Scientist: The target is a bacterial NlpC/P60 domain-containing protein, and the starting design is an 87-residue minibinder.

Target sequence: MTDFLRQLPLRFFEVPYEGSQIPAGDYGLGRGANCQRYAYAVLAYFGVVLPPFRSSDLWSDRVHTKKVEGGFEPLDLMLFGPNDSAYGAHVGLWTGQDGVLHLAKSVGVPAIWSLEQFAERPEYRRLIGAKRVRSLPGK

Starting design: SVIAIIKALMKILKKYKDNEKIVIRIIRVLEKIIEEQRRTGGDEEEFQMLLRLMLRARAALHRIRRRRRGDDDDDDDDDDRRRRRRR

Here is the predicted structure of the unmutated complex.
Amino acid sequence: MTDFLRQLPLRFFEVPYEGSQIPAGDYGLGRGANCQRYAYAVLAYFGVVLPPFRSSDLWSDRVHTKKVEGGFEPLDLMLFGPNDSAYGAHVGLWTGQDGVLHLAKSVGVPAIWSLEQFAERPEYRRLIGAKRVRSLPGK
Amino acid sequence: SVIAIIKALMKILKKYKDNEKIVIRIIRVLEKIIEEQRRTGGDEEEFQMLLRLMLRARAALHRIRRRRRGDDDDDDDDDDRRRRRRR
């Protein structure tokens, strides 16, 4: 199991939430990020580049990601919402130790929450599922 | 020990979570310990505890600074989540 948190530079833990900073091609974090941009920027740091999906497009995607059918693995994209709809779903990254790295407006900076912590909040009570980035041949 | 330091800083953070200077000091101490653990290799569980505590402290600092700027609780979400505001 890869410990990506130990490899992630400290600057990734200083990023302020900024709702207007949606996913974009370079995944820069200098002006903050929303939850999706933050998650995709972390993936990009580790060489995994996704299209700038919004949550519903991420959930329906079958080209760049696959639904996780077994246990979660580090860097799996975790989707949470008030119900099973992926529209507006909050996105974070599985850390591998009962923790999801995420950037939410209510917190304002990155946090690591357990699945129980998400379940305690109405806006996140449903774990919709997880998506895993497919290996990119030869990139 | 690293666990003893973590427990001490947790208590200080709980007591002084609204004091900007103390919260900043906690963050800087944690950063130094985290960087040392990266250089020397440390216990994975201890690293996770350090990181989670630093993130708590950064969240506390963010709340302090947001209140000083007058930024109120704002219900805006990611573009996909606009409907939560009405509740």

How does the binder sit?

Colleague: All the structures and effects here are computed, not measured. The binder's second helix lies against target Arg6 and Leu10. Its third helix sets Phe47, Leu51, Met54 and Leu55 along a hydrophobic patch formed by target Leu5, Leu10, Phe13, Ala111 and Ile112, and its Arg58 makes a salt bridge with target Glu14. A tail of aspartates and then arginines follows, reaching target loops around Tyr17, Tyr87 and Lys105. Each variant is compared with the template, the best design so far.

Scientist: What does Asp76His do in the binder's tail?

Colleague: The prediction is essentially unchanged. Asp76 rests against target Lys105, whereas histidine only grazes it. An acid beside a lysine looks favorable, but this pairing seems to contribute little, and the template stays.

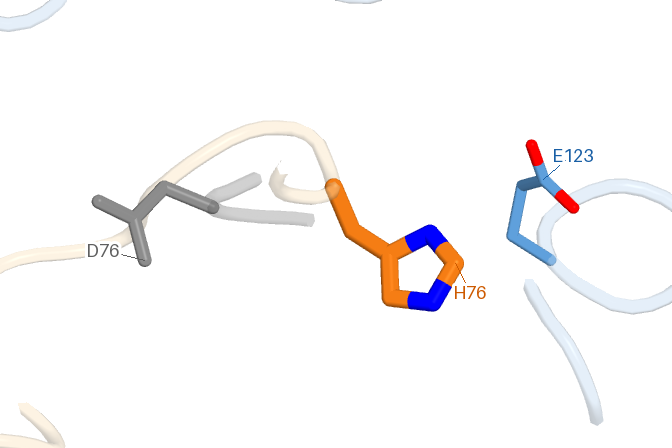
Asp76His near target Glu123, with the old binder overlaid on the new pose, the old side chain gray, the new one orange and target residues blue. Only one of the repeated predictions is pictured each time, with dashes for its possible hydrogen bonds; the text goes by what most predictions agree on, which may be fewer bonds.

Scientist: And next door, Asp75Pro?

Colleague: No real predicted change. Asp75 only brushes target Lys105, and proline, which restricts the backbone, finds no lasting partner. Binder Asp80 also loses its hydrogen bond to the backbone of target Ser55 and its contact with Gly88, apparently at little cost.

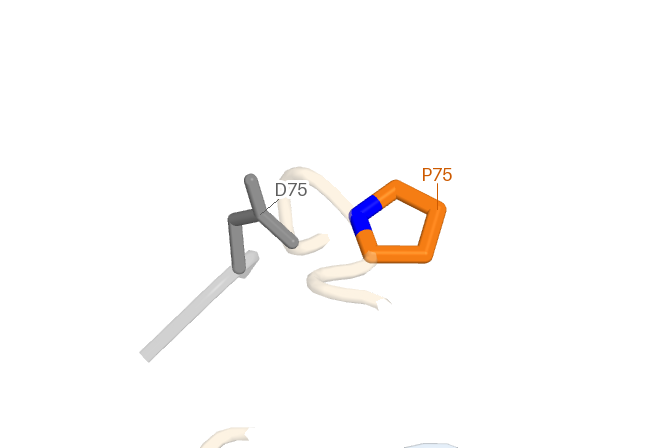
Asp75Pro, with no target residue close enough to show.

Scientist: What about Gln48Met, in the third helix?

Colleague: That gives a predicted gain. Glutamine lies against target Gln97, while methionine settles against target Leu5, which binder Phe47 and Leu51 already touch. A flexible, nonpolar side chain plausibly extends that hydrophobic cluster, enough to outweigh binder Arg52 slipping away from target Ile112. This variant becomes the template.

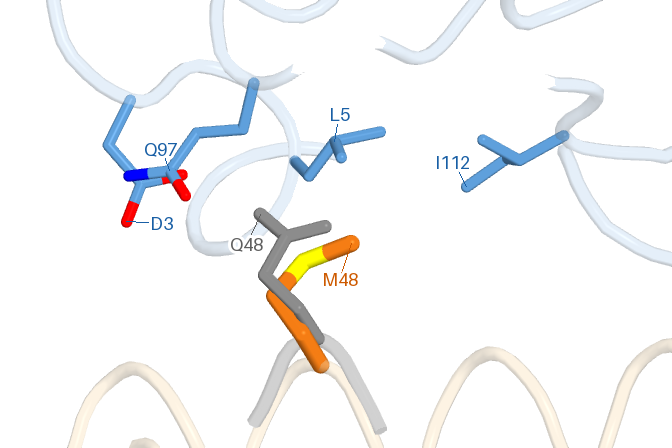
Gln48Met among target Asp3, Leu5, Gln97 and Ile112.

Scientist: How does Asp79Leu fare in the tail?

Colleague: It comes out about level with the template. The backbone of Asp79 hydrogen-bonds to target Arg54, and with leucine there the position has no consistent contact. Elsewhere, binder Arg38 comes to rest against target Arg6. The replacement is not kept.

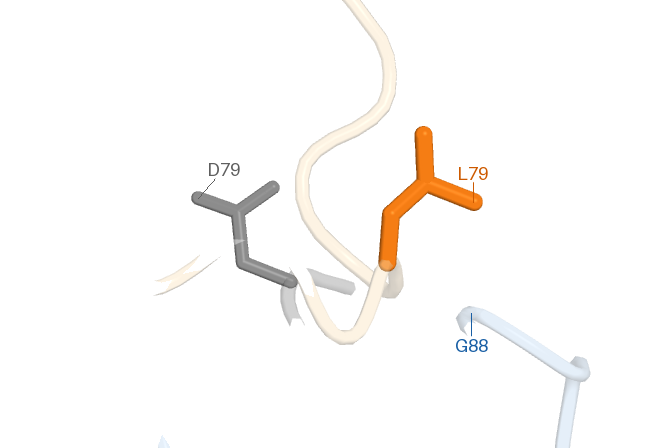
Asp79Leu near target Gly88.

Scientist: What happens with Phe47Arg + Met54Leu, both in the third helix?

Colleague: A large predicted loss. Phe47 lies against target Leu5 and Arg6. Arginine gives up Leu5 and puts its positive charge beside that of Arg6. Met54 sits against target Phe13, while the shorter, branched leucine only skims Leu10. The binder shifts, and its Gly42 and Asp43 lose their backbone hydrogen bonds to target Arg6, although its Arg38 gains a bond to the backbone of target Leu5.

Scientist: Which replacement is responsible?

Colleague: They can't be separated here. Charge repulsion and poorer hydrophobic packing are both plausible causes. The template keeps Phe47 and Met54.

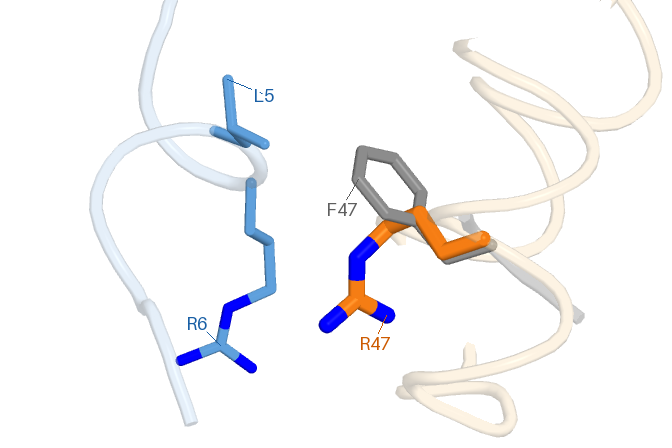
Phe47Arg beside target Leu5 and Arg6.

Scientist: And Leu55Ser + Asp80Lys, pairing a helix position with a tail position?

Colleague: The result is a predicted loss. Leu55 spans target Phe13, Ala111 and Ile112, but the small, polar serine reaches only Ala111. Asp80 leans on target Tyr87, whereas lysine makes just a glancing contact with Lys105. The pose moves, bringing binder Met48 and Arg52 against target Ile112 and letting Arg52 bond to the backbone of target Asp98, without making up the difference. I suspect the uncovered hydrophobic surface, though neither replacement is isolated. Both are dropped.

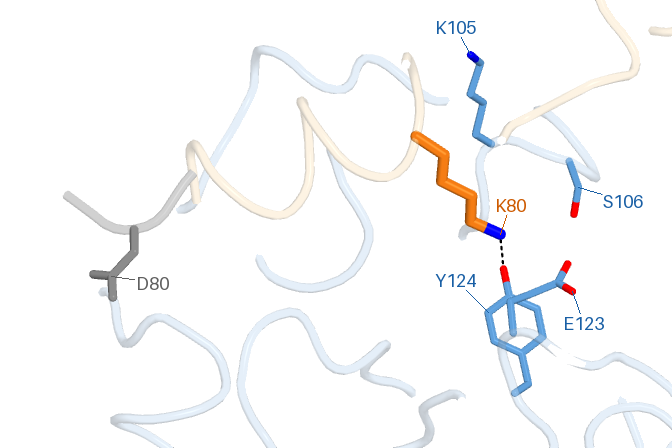
Asp80Lys with target Lys105, Ser106, Glu123 and Tyr124.

Scientist: What comes of Asp77Glu + Arg87Leu in the tail?

Colleague: Neither a predicted gain nor a loss. These positions have no persistent contact with the target before or after, so a longer acid and a hydrophobic end have little to act on. Binder Asp43 loses its backbone hydrogen bond to target Arg6 with no evident penalty. The template stands.

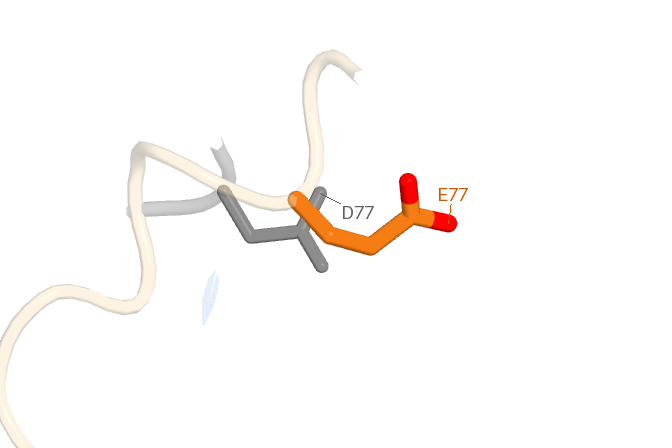
Asp77Glu, with no target residue within drawing distance.

Scientist: Glu35Gln + Glu44Gln turns acids in the second and third helices into amides. What is the effect?

Colleague: The prediction hardly moves. Binder position 35 touches target Leu10 either way. Glu44 hydrogen-bonds to target Gln97 but sits near the like charge of Asp3. Glutamine removes that repulsion and bonds to target Asp3 and Arg6 instead, while binder Arg38 also meets Arg6. It may be an even trade of polar partners, and the glutamates stay.

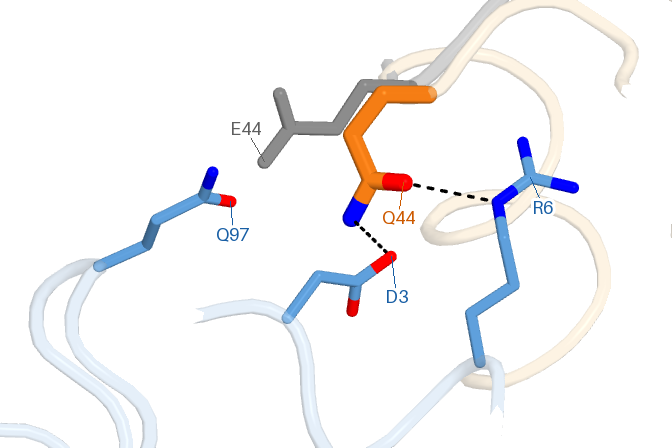
Glu44Gln with target Asp3, Arg6 and Gln97.

Scientist: How about Arg58Asp + Arg81Tyr?

Colleague: This pair brings a predicted loss. Arg58, in the third helix, lies along target Glu14 and forms a salt bridge with it. Aspartate is shorter and carries the same charge as Glu14, and it makes only faint contact with target Phe13 and Val109. In the tail, position 81 exchanges a light touch on target Arg54 for one on Tyr87. The missing salt bridge is the likelier cause, but that is an inference from a combined change. Neither is carried forward.

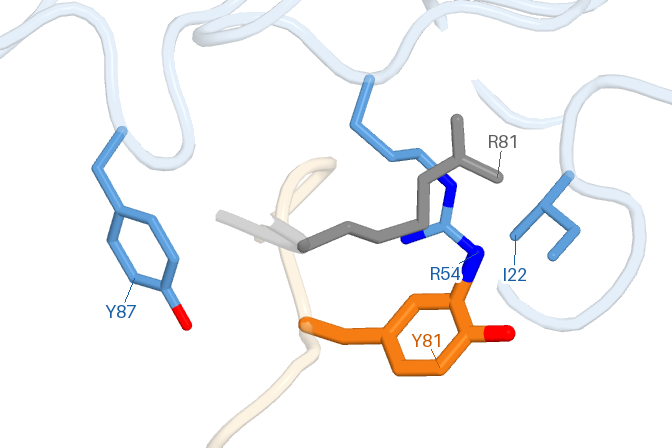
Arg81Tyr with target Ile22, Arg54 and Tyr87.

Scientist: What does the tail do with Arg82His + Arg86Trp?

Colleague: Predicted binding stays about the same. Arg82 just brushes target Asp57, and histidine loses even that. Position 86 has no regular partner as arginine or as tryptophan, so the large ring adds no lasting packing. The template is unchanged.

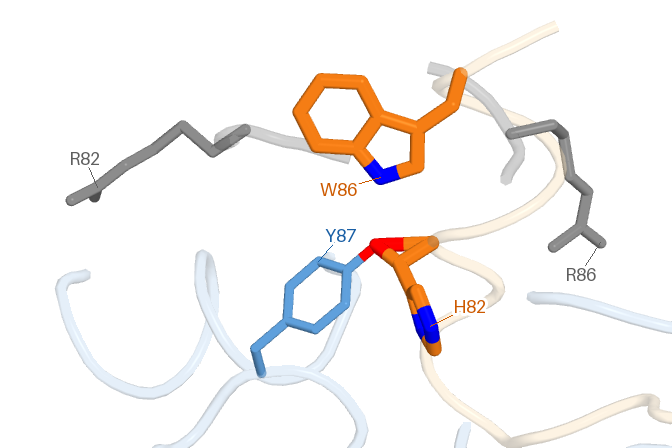
Arg82His + Arg86Trp, shown with target Tyr87.

Scientist: And the combination Arg82His + Arg84Leu?

Colleague: It is a draw in the predictions. The arginines graze target Asp57 and Tyr87, respectively, and neither new residue holds on to the target. The pose shifts and binder Arg38 meets target Arg6, but those faint tail contacts seem dispensable. The pair is set aside.

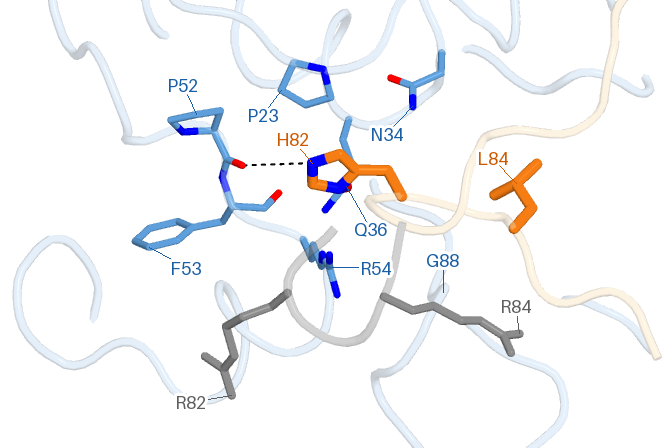
Arg82His + Arg84Leu with target residues including Asn34, Gln36, Phe53 and Arg54.

Scientist: What about removing a tail side chain with Asp74Gly?

Colleague: There is no appreciable predicted effect. Asp74 hydrogen-bonds through its backbone to target Lys105. The more flexible glycine does not maintain that bond, and binder Arg38 again touches target Arg6. The template keeps its aspartate.

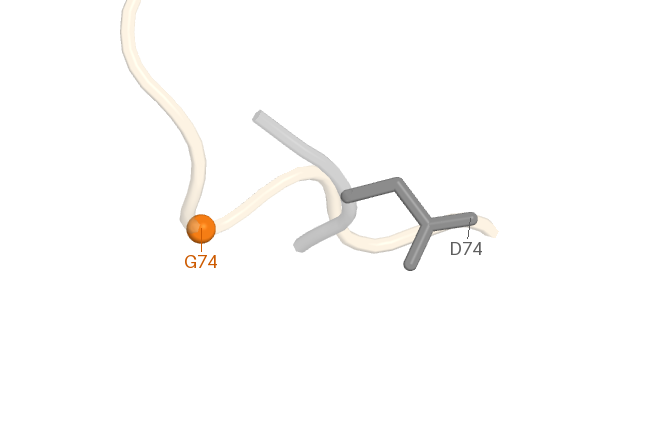
Asp74Gly, with no target residue near enough to appear.

Scientist: And adding bulk there with Asp78Trp?

Colleague: Much the same prediction as the template. Asp78 has only a marginal contact with target Gly88 in this template, and tryptophan finds no stable resting place, though the contact between binder Arg38 and target Arg6 reappears. A big hydrophobic side chain presumably helps only when held against a matching surface, so Asp78 remains.

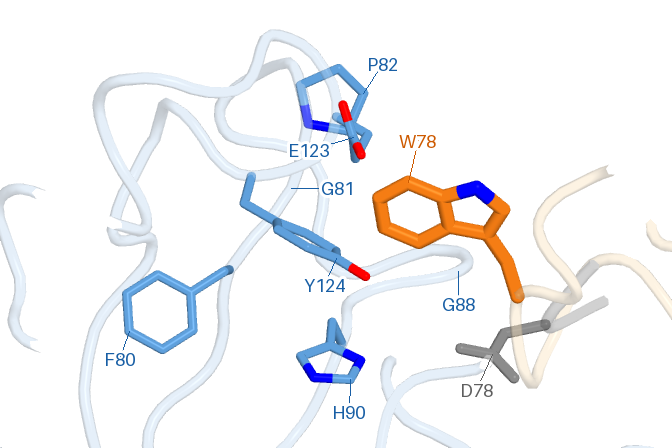
Asp78Trp with target residues including Phe80, Gly88, His90 and Tyr124.

Scientist: What follows from Arg38Val + Arg52Gln, in the second and third helices?

Colleague: A predicted gain, making this the new template. Arg38 hydrogen-bonds to the backbone of target Arg6 and Leu8 and touches Leu10. Valine gives those up and nestles against Arg6. Arg52 only skims target Gln97, Asp98 and Ile112, whereas glutamine hydrogen-bonds to the backbone of Ile112. In the tail, Asp78 picks up target Cys35, and Asp79 picks up Gly88.

Scientist: Why might that exchange matter?

Colleague: Valine removes a positive charge near target Arg6 and can lie against the nonpolar part of its side chain. Glutamine may be a better length for reaching the Ile112 backbone. Either or both could account for the gain, since neither appears alone.

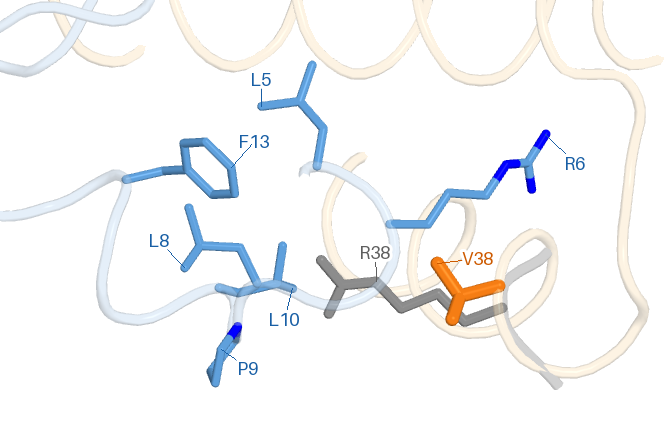
Arg38Val with target residues including Arg6, Leu8 and Leu10.

Scientist: On that template, what does Arg83Lys do?

Colleague: Nothing notable in the prediction. This tail position keeps its positive charge, and neither side chain stays in contact with the target. Arg83 is retained.

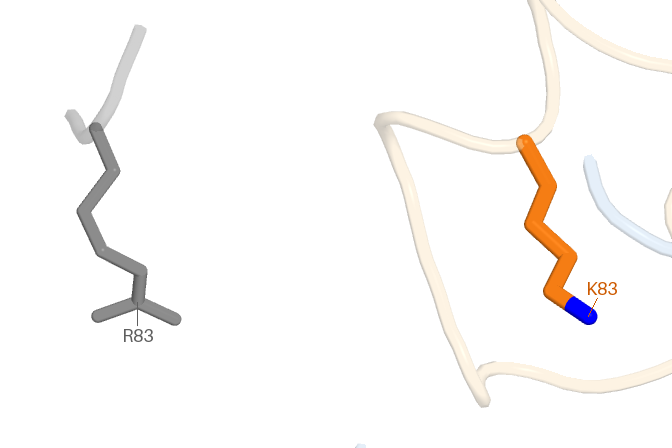
Arg83Lys, with no target residue close enough to include.

Scientist: Does Asp76His behave differently on this template?

Colleague: No, it is again predicted to be neutral. Aspartate's contact with target Lys105 fades to a light touch with histidine, just as before, and the template stays.

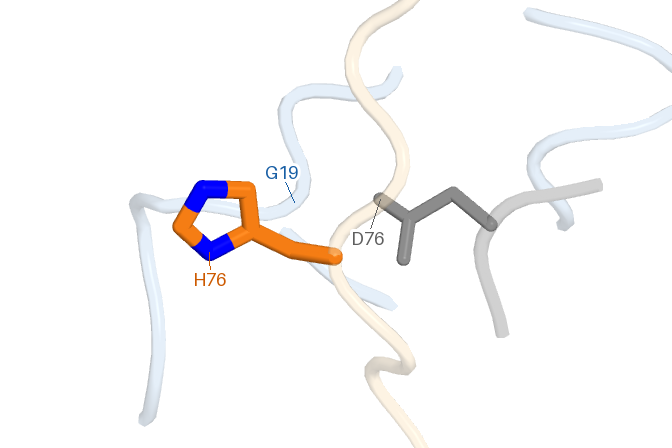
Asp76His near target Gly19.

Scientist: And Glu44Gln + Asp76His together?

Colleague: The variant and template are predicted to be about equal. Glutamine escapes the repulsion from target Asp3 and trades a hydrogen bond to Gln97 for one to Arg6. Histidine loosens the contact with target Lys105, and the tail lets go of target Cys35 and Gly88. That suggests those tail contacts are not what drives the earlier gain. The pair is not adopted.

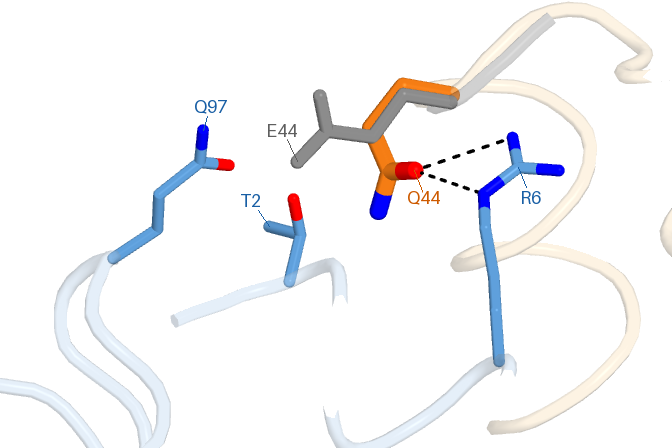
Glu44Gln with target Thr2, Arg6 and Gln97.

Scientist: Which design is best overall?

Colleague: The one carrying Arg38Val + Gln48Met + Arg52Gln. It shows a large predicted gain over the start, and its interface is modelled with confidence.

Final design: SVIAIIKALMKILKKYKDNEKIVIRIIRVLEKIIEEQVRTGGDEEEFMMLLQLMLRARAALHRIRRRRRGDDDDDDDDDDRRRRRRR

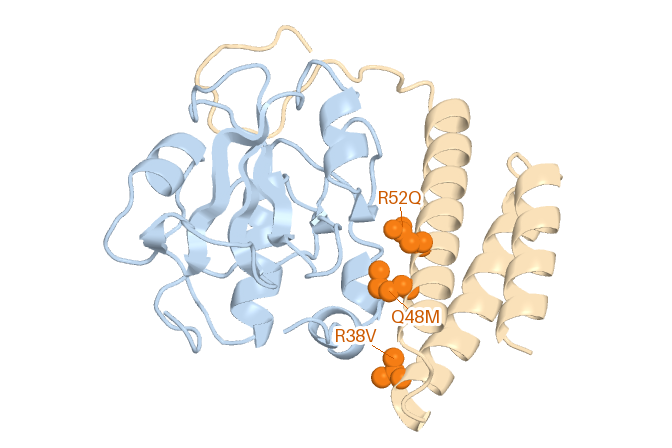
The whole final complex, with the target pale blue, the binder pale orange and the side chains that differ from the start as orange spheres.

Scientist: So what does this target want from a binder?

Colleague: The predictions favor a helix that covers target Leu5, Phe13, Ala111 and Ile112 with sizeable nonpolar side chains, here Phe47, Met48, Leu51, Met54 and Leu55. Methionine at 48 has the most direct support, as a gain on its own. Around that core, they favor Arg58 facing target Glu14, and a small nonpolar residue at 38 against target Arg6 together with a neutral amide at 52 bonding to the Ile112 backbone. The binder's loop at Gly42 and Asp43 also offers its backbone to target Arg6.

The paired losses argue against a positive charge at 47, shorter side chains at 54 and 55, and an acid at 58, though none is isolated. Removing the charge at 35 and 44 brings no predicted benefit. Nor do any of the replacements confined to the tail, so the modelled affinity appears to rest mainly on the helices.